Client: The target is a DZANK-type domain-containing protein from Bacillales.

Target sequence: MADKDELQTCVRCKYVAVKEDKYCIRCGAPLKNRCTKEKSLMHKGCYKVNKADAKFCADCGTETTFNQLGLI

Starting antibody Fv: VH: QVQLQQSGPELVKPGVSVKISCKASGYTSIFYVIYWVKQRPGQGLEWIGWIVVHAGVTKYNEKFKGKATLTADTSSSTASMQLSSLTSEDSAVYFCARPDIPGVWYWGQGTSVTVSS VL: DIVLTQSPASLAVSLGQRATISCRASESLIYRGNIELNWYQQKPGQPPKLLIYRVSNLASGIPARFSGSGSRTDFTLTINPVEADDVATYYCQQLQRSSLTFGSGTKLEIK

In silico complex, binder last:
Amino acid sequence: MADKDELQTCVRCKYVAVKEDKYCIRCGAPLKNRCTKEKSLMHKGCYKVNKADAKFCADCGTETTFNQLGLI
Amino acid sequence: QVQLQQSGPELVKPGVSVKISCKASGYTSIFYVIYWVKQRPGQGLEWIGWIVVHAGVTKYNEKFKGKATLTADTSSSTASMQLSSLTSEDSAVYFCARPDIPGVWYWGQGTSVTVSS
Amino acid sequence: DIVLTQSPASLAVSLGQRATISCRASESLIYRGNIELNWYQQKPGQPPKLLIYRVSNLASGIPARFSGSGSRTDFTLTINPVEADDVATYYCQQLQRSSLTFGSGTKLEIK
């Protein structure tokens, strides 16, 4: 029962977070490695959450959050 | 190195609101969370809520929903807590605190709020 | 809500002796194999000071006469030997499931 959720560990401080958290409640770092491609009037945003070690989004090639913030 | 400087003591009448500030300084990351804690005289510590400062994301202890509102201004490195509709039960020292790497927490000096009739 | 119940509420210990403070959680604090249970010391007029993090790890600058142990719901802070500077109130604290709870507090005095 307790192991259905994916383990989510903060890449910055190693706090083990609950699955639904978007930010580490210890250090404030983002917990999900999102594509940084933002929606605009001219472009669709990308909503992909990438693997923690991905420097670029698997779908669109845009820099990931973790790479942009220097977490990887 | 990291310091949390809170605003000064407040003496207020029942029914008004007060805003307490917590300014972070020193060598810091843009990533931090501010926790707010209440302590009534001679009593224990109560968690009020936390705010992820750069994102403005908050969570409240259910007991303090409707009482406390947490905000942050990243340009000034300041987190704030507003306490509304004050009663004598709100008379306390309020602390801000910032966890960091495991084994490290920074605490503000505390802000005394006194609600007098 | 996780409730942390400390015992005793107050305790008087002779210098050089052992002090033992218990913290009991209303439900298991094990989350994905990890326990975020901390201990704080607070002296009058001061903010809390972290002593022990994640059950048993000494915080930076804390002397080894402080130690922590426990698992699941039952946790212990031990001070051995007790020194005069240890007169304070001690709190356990959990940081699990996106919330924070403090124990009821234990006041330590020297007899």

Consultant: All structures and binding outcomes here are computed, not measured.

Client: Numbering sequentially along each chain, the first design is VL Y31L. True or false: it binds less tightly than the start.

Consultant: False; it is predicted to bind far more tightly. VL Tyr31, in CDR-L1, lies against target Val16 and Val18, whereas leucine meets target Leu7. Next door, VL Arg32 gains hydrogen bonds to target Thr9 and the Leu7 backbone. A fully nonpolar side chain probably suits these hydrophobic strand residues better. This design becomes the reference, the one we build on and compare against.

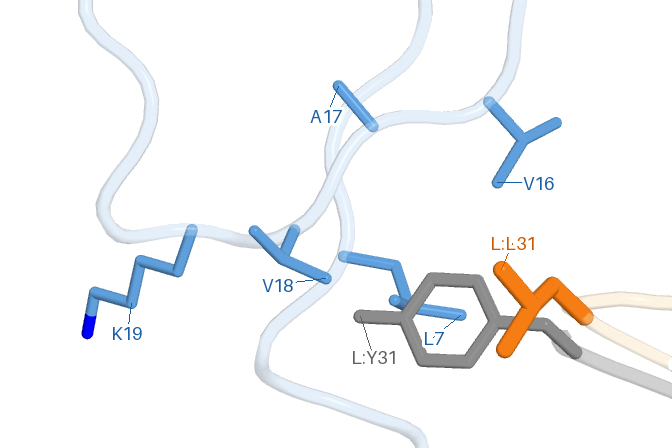
VL Y31L, with the old side chain gray, the new one orange, and target residues including Leu7, Val16 and Val18 blue. Here and below, any dashes link polar atoms that lie close in one sampled model; the text goes by what most predictions agree on, which may be fewer bonds.

Client: Is binding preserved with VL R32L?

Consultant: No, predicted binding is reduced. Leucine touches target Lys4, Leu7 and Val16 but gives up arginine's hydrogen bonds. Elsewhere, backbone hydrogen bonds to target Arg12 and Arg26 appear, while some packing on Arg26 and Val18 goes. This CDR-L1 position may prefer a polar residue, so arginine stays.

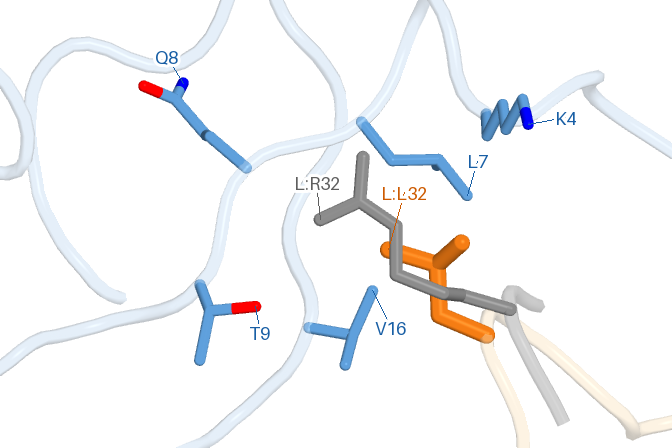
VL R32L with target Lys4, Leu7, Thr9 and Val16.

Client: Is binding diminished with VH D100W?

Consultant: Yes, the prediction is weaker. VH Asp100, in CDR-H3, only grazes target Arg26; tryptophan leans on target Arg12, and the binder shifts. VH Phe31 finds new contacts but leaves target Gly28 and Ala29, and VH Ser29 loses its hydrogen bond to target Arg12. The bulky ring seems to displace a better arrangement.

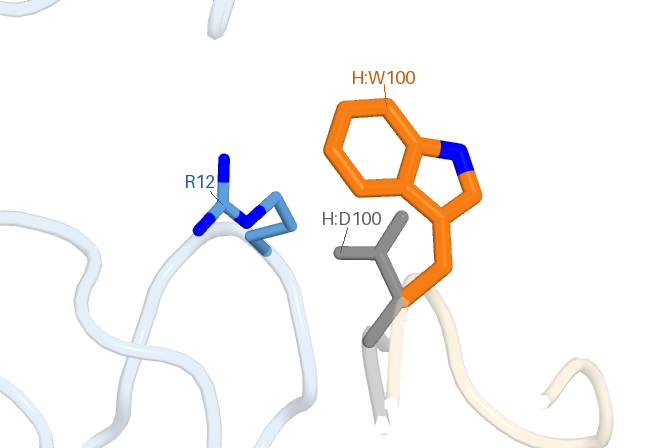
VH D100W near target Arg12, with the old binder laid onto the new pose.

Client: True or false: VL R97M binds less tightly than the reference.

Consultant: False; computed binding is roughly equal. Both side chains rest against target Val18 from CDR-L3, suggesting that the contact needs no positive charge. The reference is unchanged.

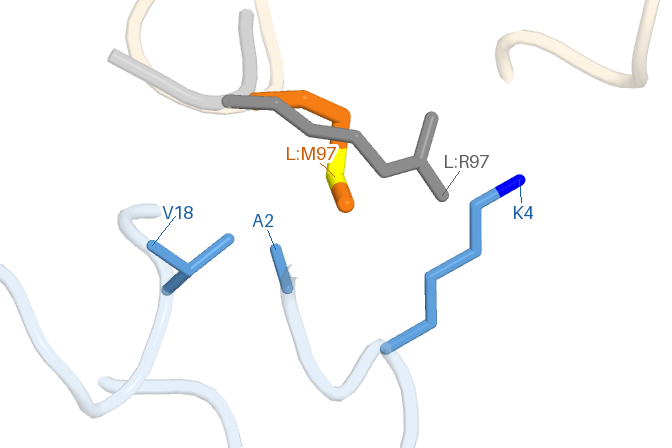
VL R97M with target Ala2, Lys4 and Val18.

Client: Does VL R32D preserve binding?

Consultant: Yes, predicted binding is essentially preserved. Aspartate sits against target Lys4, giving up the hydrogen bonds to Leu7 and Thr9. Those bonds therefore look dispensable, although attraction to the lysine may compensate. We keep arginine.

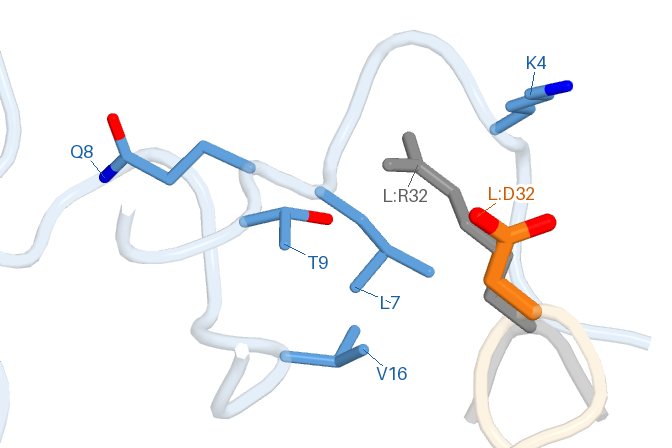
VL R32D with target Lys4, Leu7 and Thr9.

Client: Does VH V33W diminish binding?

Consultant: Yes, the predicted loss is large. VH Val33, in CDR-H1, fits against target Ile25. With tryptophan, the binder cannot be placed reliably, so its contacts are unknown. The likeliest reading is that the space is too small for so large a ring.

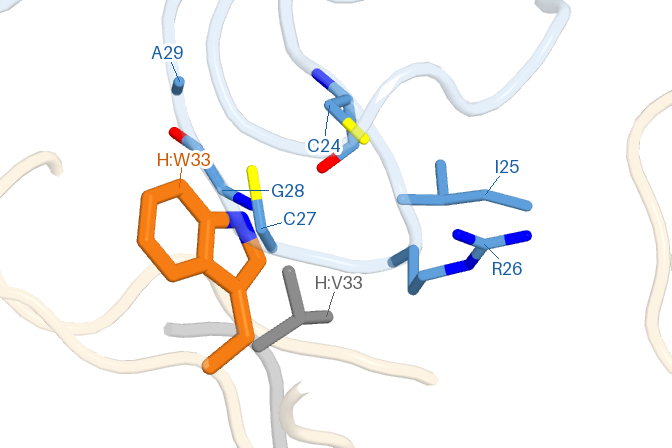
VH V33W laid onto the earlier design's pose, with target Cys24 through Ala29.

Client: True or false: VH F31L binds less tightly than the reference.

Consultant: False; modelled binding is tighter. VH Phe31, in CDR-H1, spreads across target Arg12, Gly28, Ala29, Pro30, Leu69 and Leu71. Leucine retains Arg12, Ala29 and Leu69, and its backbone hydrogen-bonds to Arg12. It touches less, but a smaller hydrophobic group may let the loop settle better. The new reference is VL Y31L + VH F31L.

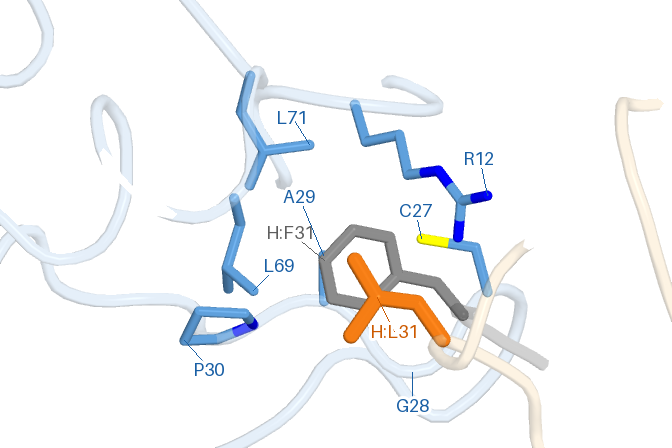
VH F31L with target Arg12, Ala29, Pro30 and Leu69.

Client: Is binding preserved with VH A55V?

Consultant: Yes, it is expected to stay about level. Either residue contacts target Tyr23 from CDR-H2, while VL Leu95 loses touch with target Arg26 in the variant. The extra bulk brings no evident benefit, and alanine stays.

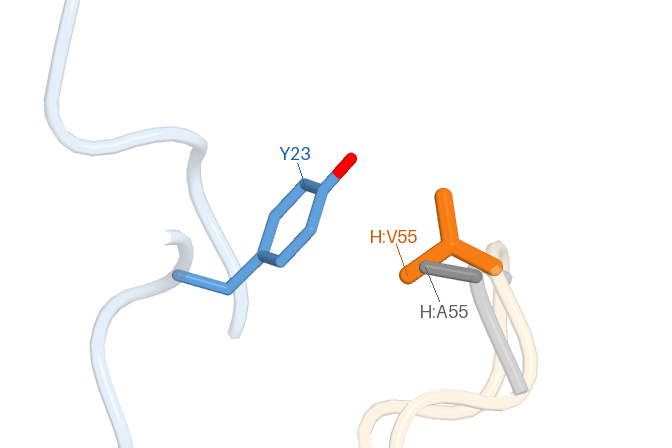
VH A55V beside target Tyr23.

Client: Is binding diminished with VH L31H?

Consultant: Yes, predicted binding falls sharply. Histidine keeps the backbone hydrogen bond to target Arg12 and the Leu69 contact, but stops packing against Arg12 and Ala29. VH Tyr32 also loses its backbone pairing with target Cys27, and new hydrogen bonds to target Arg26 and Cys13 evidently do not compensate. A polar ring appears ill suited to this largely nonpolar patch.

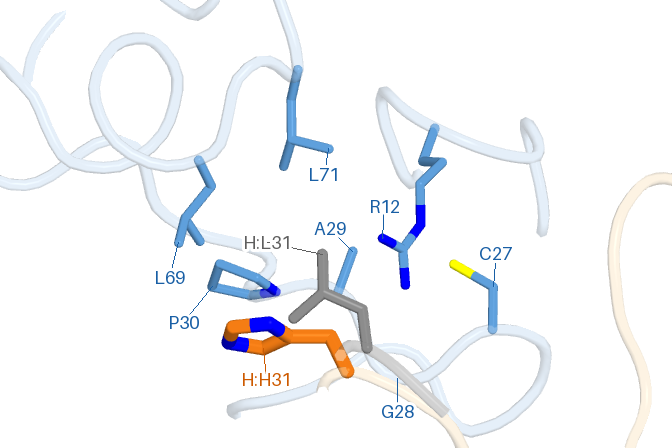
VH L31H with target Arg12, Cys27, Ala29 and Leu69.

Client: True or false: VH Y35R binds less tightly than the reference.

Consultant: True, it is predicted to bind far less tightly. Arginine, like tyrosine, hydrogen-bonds to the backbone of target Ile25. However, VH Tyr32 loses its bond to target Cys27, and packing on target Arg12 and Arg26 is reduced, despite a new hydrogen bond to Tyr15. A flexible, charged side chain probably cannot support the surrounding interface as the ring does.

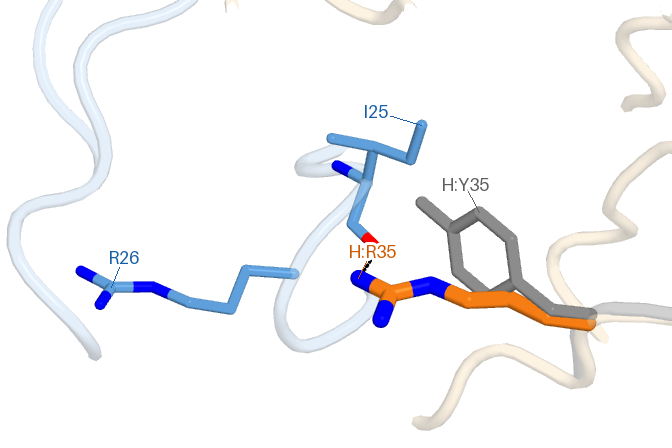
VH Y35R with target Ile25 and Arg26.

Client: Is binding preserved with VH P102E?

Consultant: Preserved and improved, by prediction. VH Pro102 presses against target Arg26, which glutamate hardly reaches. Its neighbour VH Ile101 now contacts target Cys13 and makes a backbone hydrogen bond to Arg26, though VL Leu95 loses contact with that arginine. Removing proline may free CDR-H3 to adjust, and negative charge may help near arginine, but no salt bridge is seen. This mutation joins the reference.

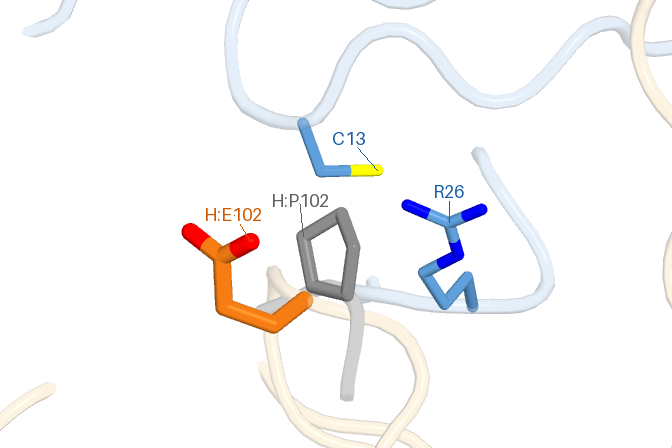
VH P102E with target Cys13 and Arg26.

Client: Does VH Y27K diminish binding?

Consultant: No, computed binding is undiminished. Tyrosine only brushes target Arg12, and lysine makes no lasting contact, so this CDR-H1 position looks peripheral. Tyrosine stays.

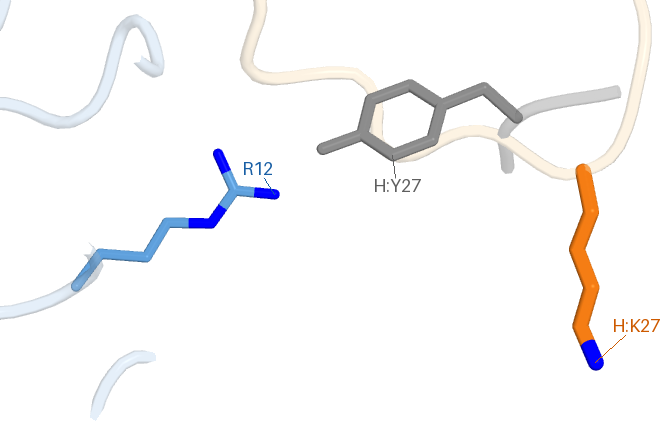
VH Y27K near target Arg12.

Client: True or false: VL R32S binds less tightly than the reference.

Consultant: False; the predictions are roughly equal. Serine keeps the contact with target Val16 but drops those with Leu7 and Thr9, and VH Leu31 parts from target Leu69. With arginine, aspartate and serine comparable and leucine worse, polarity seems to matter more than any particular bond. The reference stands.

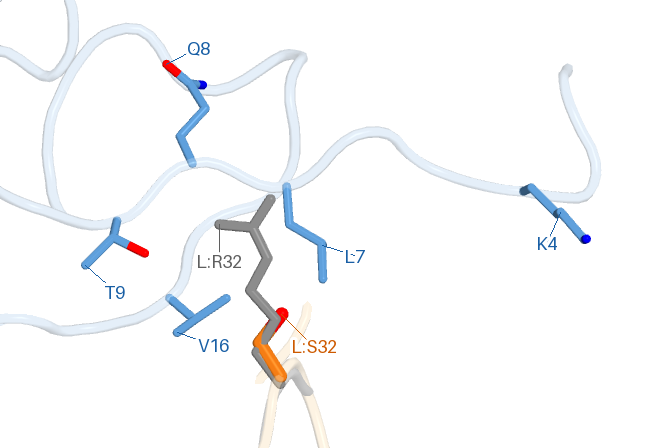
VL R32S with target Leu7, Thr9 and Val16.

Client: Does VL N34V preserve binding?

Consultant: Yes, modelled binding is essentially unchanged. Asparagine and valine both lie against target Val16 from CDR-L1, and making that contact more hydrophobic offers no apparent advantage. We keep asparagine.

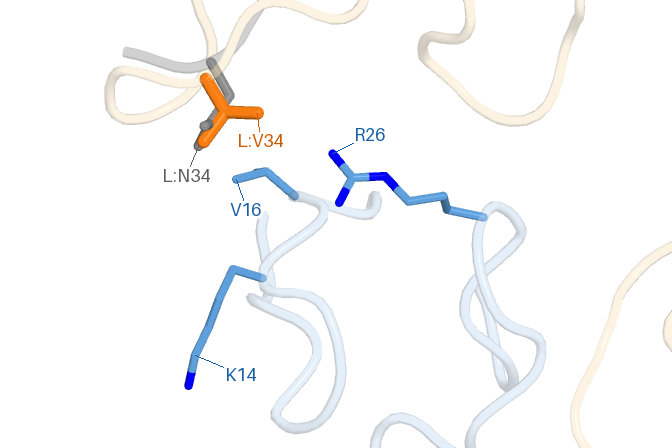
VL N34V with target Lys14, Val16 and Arg26.

Client: Is binding diminished with VL L31F?

Consultant: No, it is predicted to be about the same. Phenylalanine covers target Leu7 and Val16, as leucine does in the current reference, though VL Arg97 slips off target Val18. Since a ring fits, tyrosine's drawback may be its hydroxyl, but that comparison comes from a different background. Leucine stays.

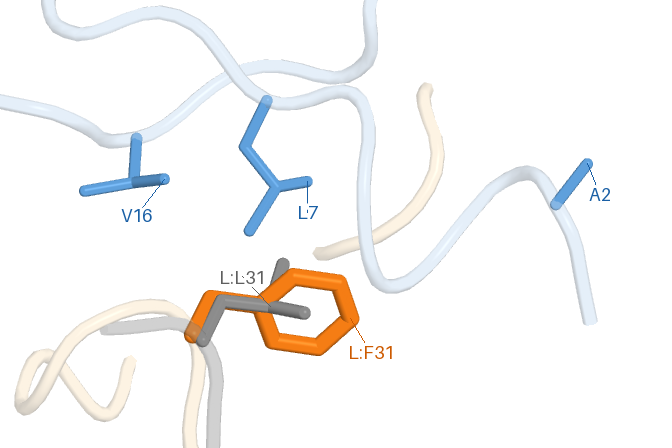
VL L31F with target Ala2, Leu7 and Val16.

Client: Which design is best overall?

Consultant: VL Y31L + VH F31L + VH P102E. It is predicted to bind far better than the start, with a confidently modelled interface.

Its sequence: VH: QVQLQQSGPELVKPGVSVKISCKASGYTSILYVIYWVKQRPGQGLEWIGWIVVHAGVTKYNEKFKGKATLTADTSSSTASMQLSSLTSEDSAVYFCARPDIEGVWYWGQGTSVTVSS VL: DIVLTQSPASLAVSLGQRATISCRASESLILRGNIELNWYQQKPGQPPKLLIYRVSNLASGIPARFSGSGSRTDFTLTINPVEADDVATYYCQQLQRSSLTFGSGTKLEIK

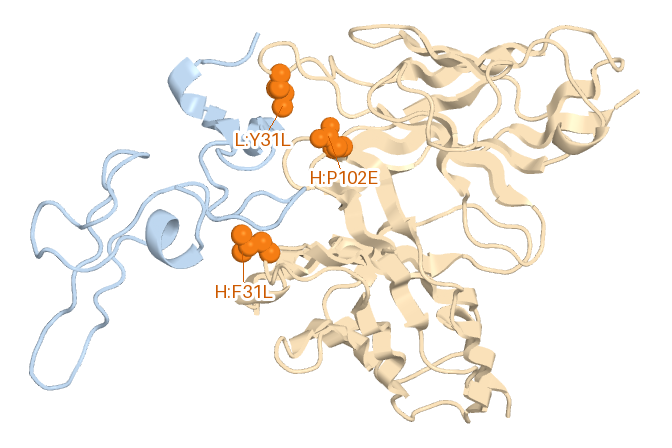
The whole final complex, target pale blue and binder pale orange, with side chains that differ from the start as orange spheres.

Client: What does this target want from a binder?

Consultant: The predictions favor a close fit around the target loop from Tyr23 to Ala29. VH Val33 and Trp50 meet target Ile25, VH Tyr35 and the VH Tyr32 backbone hydrogen-bond to the loop's backbone, and CDR-H2 gathers around target Tyr23. Target Arg26 takes a salt bridge from VL Glu36 and a backbone hydrogen bond from VH Ile101, with glutamate favored over proline at VH 102.

They also favor nonpolar side chains at two other patches: leucine at VH 31, against target Ala29 and Leu69, and leucine or phenylalanine at VL 31, against target Leu7 and Val16. VL 32 does best when polar, whatever its charge, while VH 27, VH 55, VL 34 and VL 97 tolerate the substitutions tried.

Avoid tryptophan at VH 33 or VH 100, histidine at VH 31, arginine at VH 35, tyrosine at VL 31 and leucine at VL 32.